# Antibody Fv substitutions against a Christiangramia TolC family protein

Target, a TolC family protein from Christiangramia, possibly a single domain (residues carry no prefix): MKLKLILLSIFLCFCTDLSSQKKLNRPSGIVGIKSIDSIVAQSFDLYDLLFDYETRIKEGELLCPEDICEVEKIFLNSENIIQEAIAAKVHFKKKNVITRTQATIHLEKAKRAVYYSRTASEKILLAQNVNYE

Starting Fv (heavy chain H: and light chain L:, each numbered sequentially): VH: EVQLQESGPSLVKPSQTLSLTCSVTGDSVSRGWWSWIRKFPGNKLEYMGYIARQGNIYYHPSLKSRISITRDTSKNQYYLQLNSVTTEDTATYYCASFLPSVWGAGTTVTVSS VL: DIVLTQSPATLSVTPGDSVSLSCRASQSVDDSLHWYQQKSHESPRLLIKYAVTRVSGIPSRFSGSGSGTDFTLSINSVETEDFGMYFCQQGINSPRTFGGGTKLEIK

Backbone model:
Amino acid sequence: MKLKLILLSIFLCFCTDLSSQKKLNRPSGIVGIKSIDSIVAQSFDLYDLLFDYETRIKEGELLCPEDICEVEKIFLNSENIIQEAIAAKVHFKKKNVITRTQATIHLEKAKRAVYYSRTASEKILLAQNVNYE
Amino acid sequence: EVQLQESGPSLVKPSQTLSLTCSVTGDSVSRGWWSWIRKFPGNKLEYMGYIARQGNIYYHPSLKSRISITRDTSKNQYYLQLNSVTTEDTATYYCASFLPSVWGAGTTVTVSS
Amino acid sequence: DIVLTQSPATLSVTPGDSVSLSCRASQSVDDSLHWYQQKSHESPRLLIKYAVTRVSGIPSRFSGSGSGTDFTLSINSVETEDFGMYFCQQGINSPRTFGGGTKLEIK
Repeated sequence: MKLKLILLSIFLCFCTDLSSQKKLNRPSGIVGIKSIDSIVAQSFDLYDLLFDYETRIKEGELLCPEDICEVEKIFLNSENIIQEAIAAKVHFKKKNVITRTQATIHLEKAKRAVYYSRTASEKILLAQNVNYE
Repeated sequence: EVQLQESGPSLVKPSQTLSLTCSVTGDSVSRGWWSWIRKFPGNKLEYMGYIARQGNIYYHPSLKSRISITRDTSKNQYYLQLNSVTTEDTATYYCASFLPSVWGAGTTVTVSS
Repeated sequence: DIVLTQSPATLSVTPGDSVSLSCRASQSVDDSLHWYQQKSHESPRLLIKYAVTRVSGIPSRFSGSGSGTDFTLSINSVETEDFGMYFCQQGINSPRTFGGGTKLEIK
């Protein structure tokens, strides 16, 4: 009974979100600054993994306990990546204007991806974890 | 039904360590995400931090240098330790779930000489 | 840090009145906005999660609305047990933050 109600709520949410949602795209190329390129890679690796879970849920898949553990890791890793991204400006502040502009654009895309991943993973966990209710 | 109950001293002297215990009943402390929240005089609430089900920890940046959150699965308890307290740490302390959706009863701690 | 500004600070009403409590965020919190009630000498109680979802056991006279930066808690026909403090809380960013509260009191 509780599982049936949770599945219905998840399904209804994803149906409404699907009509307005499109996949975020990883920036083409790299900036050439190790710290920035690492943040971008981590952000989109995390986002791509979450997007796969969301797609599987929209297609009606029930997540197994191992999948729930992985979604918890996505949430926790997003905390660390966000802190790195917030602090990242120091790594390119002294670069030329072209490099600073490129780093800013890539970093903004990474931030969108990782913030989305945090929010979406939290909602999946709340739907599956009685402790949150 | 999950229930949370704080225990610890009601008076702590400045520069000492505040230590609080949360006793969890109705669920295992190892299966949940657990937090500490405090309410200052004047009704200001602060989310101090949490311990995740897998043991990962988050601390509020302003407390990071002096806060510790730990758990003991065998006692079904989790703990707050706040080092080097001042009168500004006077508050009602709540243990709670992550959101939080479940709150303990609260314990008022006064920091005074 | 995301600042949540609640207004009014105090709302004086007679039982039977319908009221609205405002919470405004300094930046978008999407729907990650939760409402709590705290009566005198009690712990806070979660009323509404994710802006609009009433928690099981909460009377239907409580409802939430809004998204992004502007949120409202509505109480249709206030009852005597509803007087107390109301707090909003965001969970989209760390640190997770609370509003300063609205006191609902009897006129």

All structures and binding effects here come from a prediction model, so they are plausible estimates rather than measurements.

## Step 1: H:Q54S

Problem: What does H:Q54S, in CDR-H2, do to the starting design?

Solution: Predicted affinity increases. H:Q54 hydrogen-bonds to target E72, and serine keeps that link while adding one through the backbone. The shorter side chain may let the loop settle closer. Elsewhere, H:W33 reaches L125, although H:R53 loses its salt bridge with E72. This variant becomes the parent sequence.

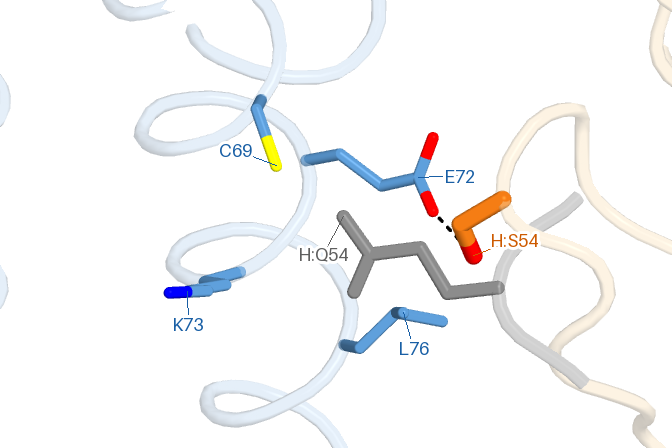
H:Q54S near target E72 and L76, with the old side chain gray, the new one orange and target residues blue. Each close-up shows one of several predicted models, with close polar atoms joined by dashes; a bond that most other predictions lack is treated as absent in the text.

## Step 2: H:F98I

Problem: How does H:F98I, in CDR-H3, compare with the parent sequence?

Solution: The substitution is expected to hurt. Phenylalanine lies against F75 and E122 and forms a backbone hydrogen bond with E133, whereas isoleucine only grazes L126. Branching close to the backbone may leave it poorly shaped to reach F75. H:F98 stays.

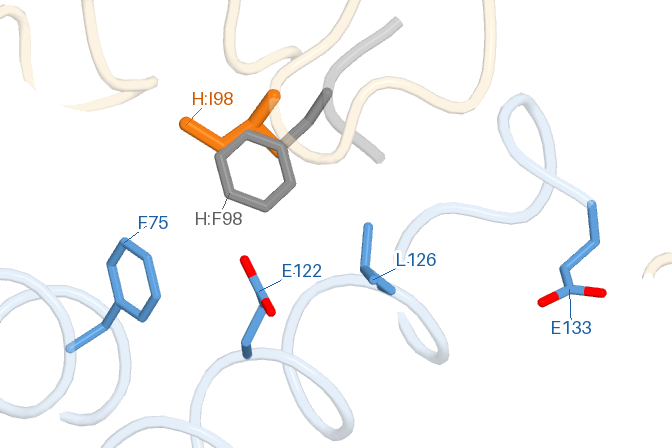
H:F98I with target F75, E122, L126 and E133.

## Step 3: H:G32Y, L:Y50Q and L:S94H

Problem: What happens when H:G32Y (CDR-H1), L:Y50Q (CDR-L2) and L:S94H (CDR-L3) are combined?

Solution: The predicted effect is strongly negative, and the variant cannot be placed reliably on the target. In the parent sequence, H:G32 just brushes Y132, and L:S94 hydrogen-bonds to E79 and Q83. L:Y50 rests against T119, K123 and L126 and hydrogen-bonds to E122. Losing that ring or crowding either small site could be responsible, but the effects cannot be separated. All three are discarded.

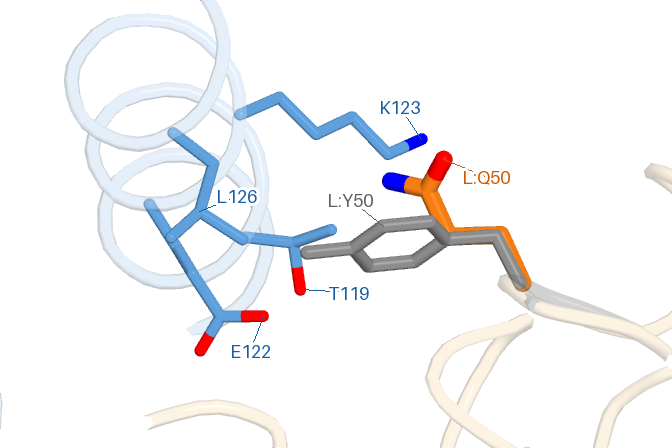
L:Y50Q, laid onto the earlier design's pose, with target T119, E122, K123 and L126.

## Step 4: L:R96V

Problem: What follows from L:R96V in CDR-L3?

Solution: Predicted affinity decreases sharply. Arginine forms a salt bridge with E122, though it also sits near the like-charged R118. Valine makes no lasting contact, and links to Y132 and E133 disappear elsewhere. A branched, nonpolar side chain probably suits these charged surroundings badly. The parent sequence is unchanged.

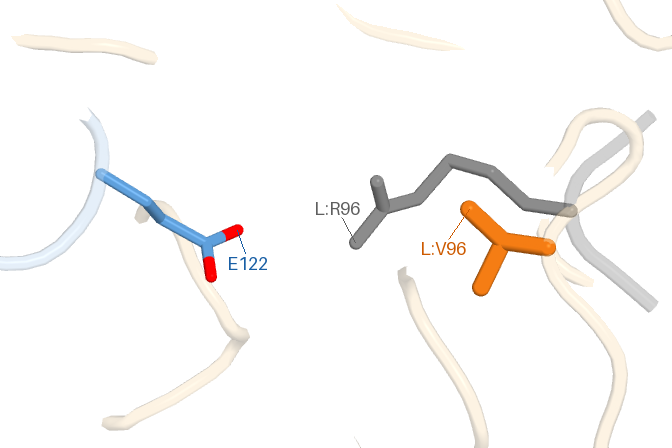
L:R96V with target E122.

## Step 5: H:A52G

Problem: What is the effect of H:A52G in CDR-H2?

Solution: It is predicted to be damaging. Alanine's light touch on E72 is lost, along with the H:S54 backbone bond to E72 and the H:W33 contact with L125. Glycine's flexibility may loosen a loop that the methyl group helps position. Alanine is retained.

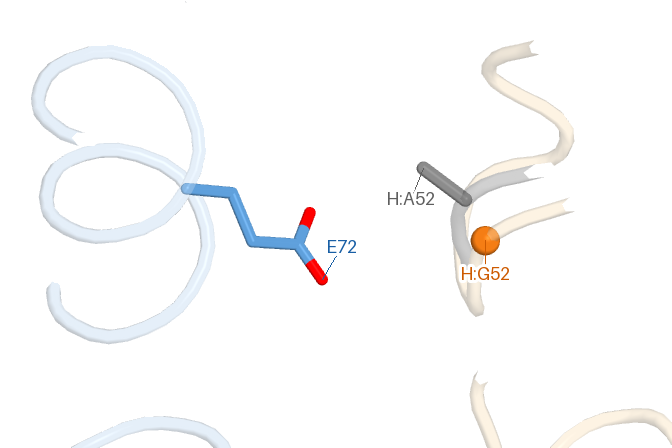
H:A52G with target E72.

## Step 6: H:R53H

Problem: How does the design respond to H:R53H, also in CDR-H2?

Solution: Predicted affinity decreases. Arginine only skims I68 and E72, while histidine sits against E72 and forms a backbone hydrogen bond with it. H:W33 also gains a hydrogen bond to E72, but the bonds from H:S101 to Y132 and from L:K49 to E133 vanish. The local contacts do not explain the decline, and the substitution is dropped.

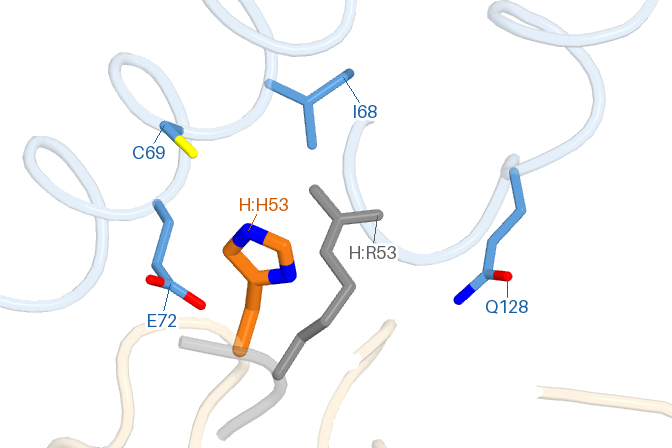
H:R53H with target I68, C69, E72 and Q128.

## Step 7: H:F98L

Problem: What does H:F98L do in CDR-H3?

Solution: This substitution is predicted to be advantageous. Leucine gives up phenylalanine's contacts with E122 and E133 but, unlike isoleucine, stays against F75. The light chain gains contacts too: L:Q27 with I86, L:D30 with Y115 and L:N93 with I82. Leucine branches farther from the backbone than isoleucine, which may preserve hydrophobic reach while letting the Fv reseat. H:L98 joins the parent sequence.

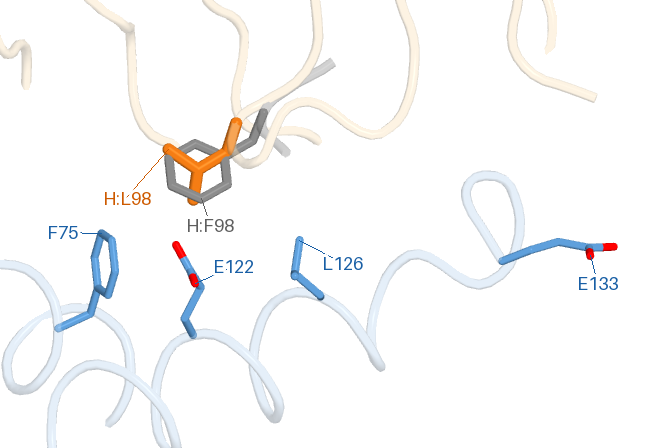
H:F98L with target F75, E122, L126 and E133.

## Step 8: L:R96N

Problem: How does L:R96N, in CDR-L3, fare?

Solution: It is predicted to be tolerated, with little net change. Asparagine loses the E122 salt bridge and only brushes R118, while H:L98 shifts from F75 to E122 and L126. Relief of the repulsion from R118 may offset the lost bridge. Valine also removes the charge, so polarity or shape probably separates the two, although their parent sequences differ. L:R96 stays.

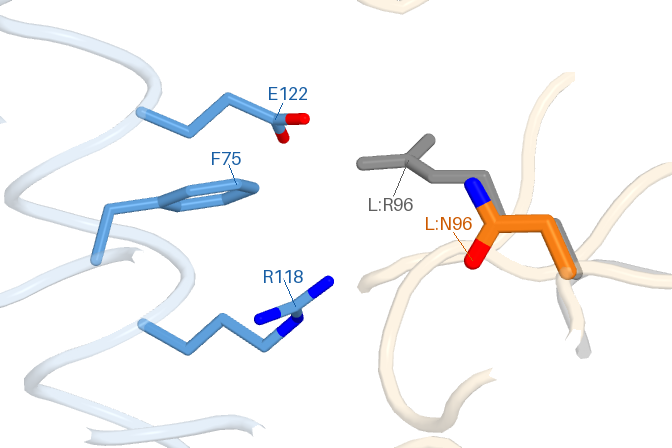
L:R96N with target F75, R118 and E122.

## Step 9: H:W33L, L:N93T and L:S94N

Problem: What results from combining H:W33L in CDR-H1 with L:N93T and L:S94N in CDR-L3?

Solution: Together they are expected to help. Tryptophan spans E72, F75, L76 and L125, whereas leucine keeps only L125. H:Y50 now meets F75 and loses its hydrogen bond to E79.

On the light chain, L:T93 trades asparagine's packing against I82 and I86 for hydrogen bonds to E79 and Q83. L:N94, like the serine before it, engages E79 and Q83, now bonding to both through the backbone. Small polar groups plausibly suit this polar patch, but no single substitution can take the credit. All three enter the parent sequence.

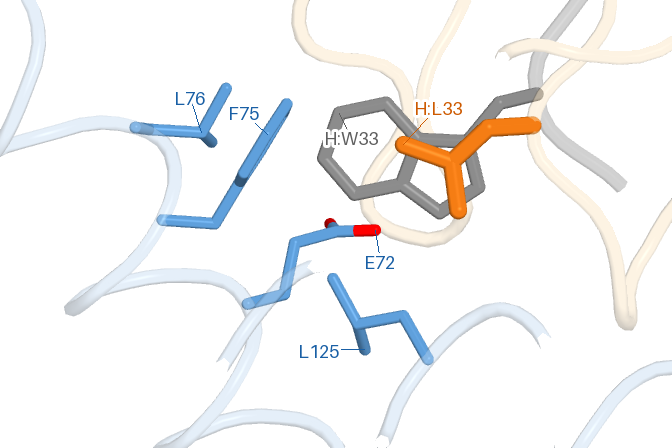
H:W33L with target E72, F75, L76 and L125.

## Step 10: H:G32N, H:N56T and L:T53E

Problem: What is the joint effect of H:G32N (CDR-H1), H:N56T (CDR-H2) and L:T53E (CDR-L2)?

Solution: Predicted affinity is essentially unchanged. H:N32 exchanges glycine's faint contact with N129 for faint ones with L126 and Q128. H:T56 leans on L76 just as asparagine does. L:E53 forms a salt bridge with K123, where threonine has no stable partner. None is carried forward.

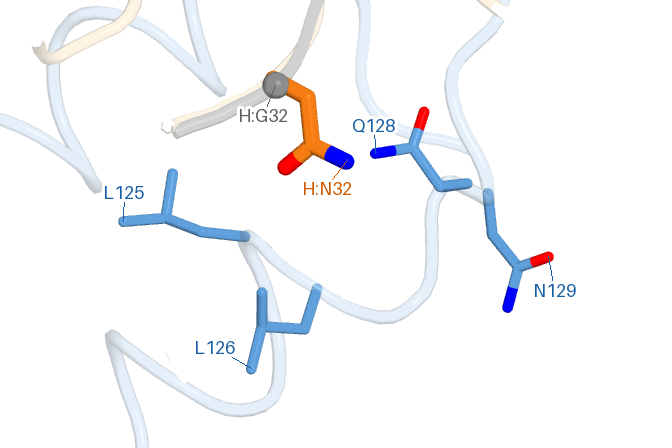
H:G32N with target L125, L126, Q128 and N129.

## Step 11: H:A52H

Problem: What does H:A52H, in CDR-H2, do to the parent sequence?

Solution: It is predicted to be severely damaging. Histidine keeps alanine's contact with E72 and adds L76, and salt bridges appear from H:R53 to E72 and from L:D31 to K123. However, H:L33 leaves L125, H:Y50 leaves F75 and H:R53 leaves I68. The bulky ring probably pushes its neighbors off these hydrophobic partners. Given the glycine result, alanine seems well sized here, and it remains.

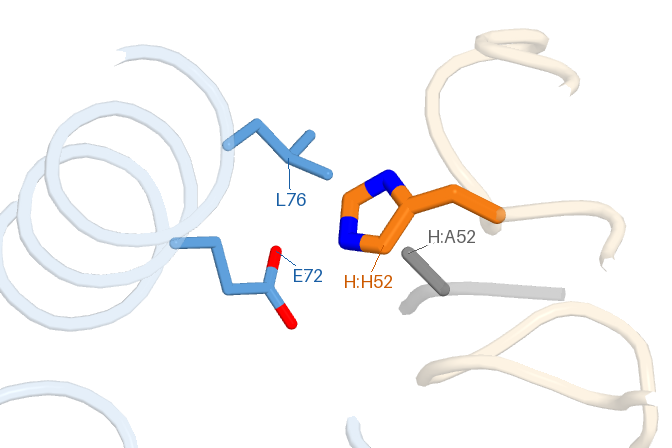
H:A52H with target E72 and L76.

## Step 12: H:R53I

Problem: How does H:R53I, in CDR-H2, compare?

Solution: The predicted effect is neutral. Isoleucine loses arginine's contact with I68 but preserves the packing and backbone hydrogen bond at E72. Positive charge therefore seems dispensable here, which leaves histidine's earlier decline unexplained. The parent sequence keeps arginine.

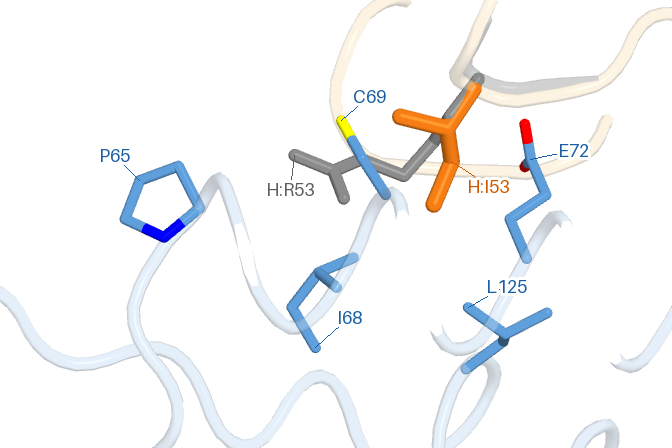
H:R53I with target P65, I68, C69, E72 and L125.

## Step 13: L:T53E

Problem: What does L:T53E, in CDR-L2, do alone?

Solution: Predicted affinity holds about steady. Glutamate again pairs with K123, while threonine makes no persistent contact. A salt bridge at the edge of an interface may barely repay the cost of displacing water from its charges. The substitution is not kept.

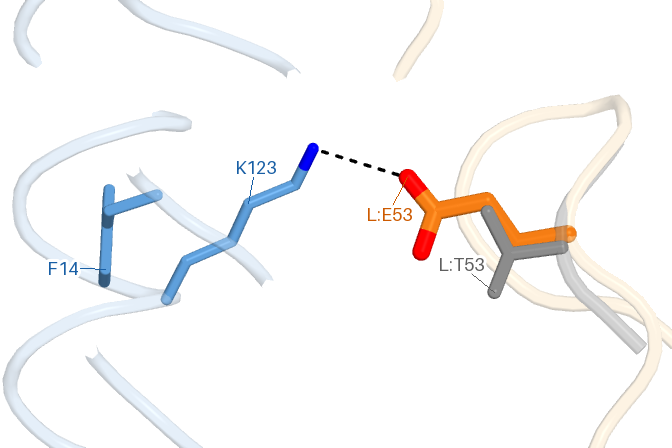
L:T53E with target F14 and K123.

## Step 14: H:G32N

Problem: What does H:G32N, in CDR-H1, do alone?

Solution: It is expected to make little difference. Glancing contacts again move from N129 to L126 and Q128, apparently too lightly to matter. Glycine stays.

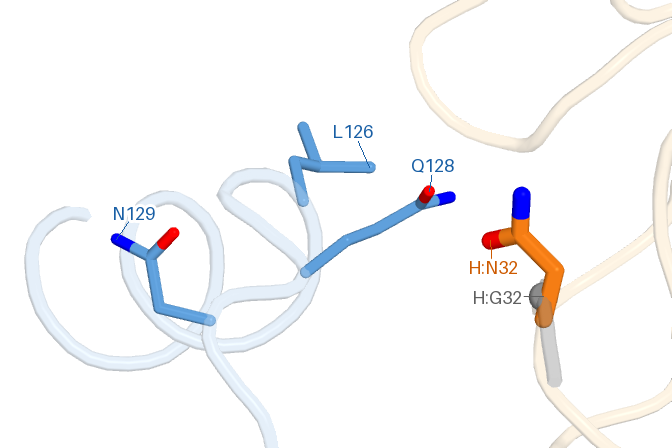
H:G32N with target L126, Q128 and N129.

## The resulting design

The best design comes from step 9 and carries H:W33L, H:Q54S, H:F98L, L:N93T and L:S94N. Its predicted affinity is far higher than that of the starting design, and its interface is modelled with confidence.

Final sequence: VH: EVQLQESGPSLVKPSQTLSLTCSVTGDSVSRGLWSWIRKFPGNKLEYMGYIARSGNIYYHPSLKSRISITRDTSKNQYYLQLNSVTTEDTATYYCASLLPSVWGAGTTVTVSS VL: DIVLTQSPATLSVTPGDSVSLSCRASQSVDDSLHWYQQKSHESPRLLIKYAVTRVSGIPSRFSGSGSGTDFTLSINSVETEDFGMYFCQQGITNPRTFGGGTKLEIK

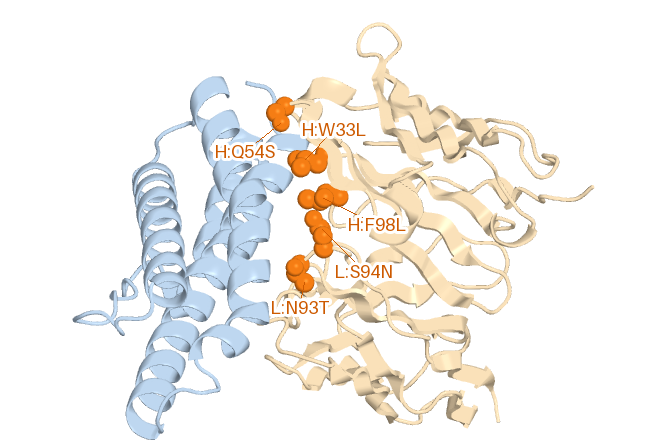
The whole final complex, with the target pale blue, the binder pale orange and side chains that differ from the start as orange spheres.

## What this target wants from a binder

The predictions favor a binder that covers the target's helical surface with both hydrophobic and polar groups. On the heavy chain, H:L98 and H:Y50 cover F75, H:L33 meets L125 and H:N56 rests on L76. Leucine is the preferred shape among those tried at H:98. Around E72, the favored arrangement is a small alanine at H:52 and a short, hydrogen-bonding serine at H:54, with arginine or isoleucine between them.

On the light chain, the best model uses polar L:T93 and L:N94 for E79 and Q83, and the backbone of L:G91 and L:I92 for R118. The aromatic L:Y50 lies along T119 and K123 and bonds to E122. Near E122 and R118, L:96 appears to need a polar side chain, either arginine or asparagine.

The predictions disfavor glycine or histidine at H:52, histidine at H:53, isoleucine at H:98, valine at L:96, and the combination of H:G32Y, L:Y50Q and L:S94H. An extra salt bridge to K123 brings no clear predicted gain, and added contacts can be a poor trade when packing against F75 and L125 is lost.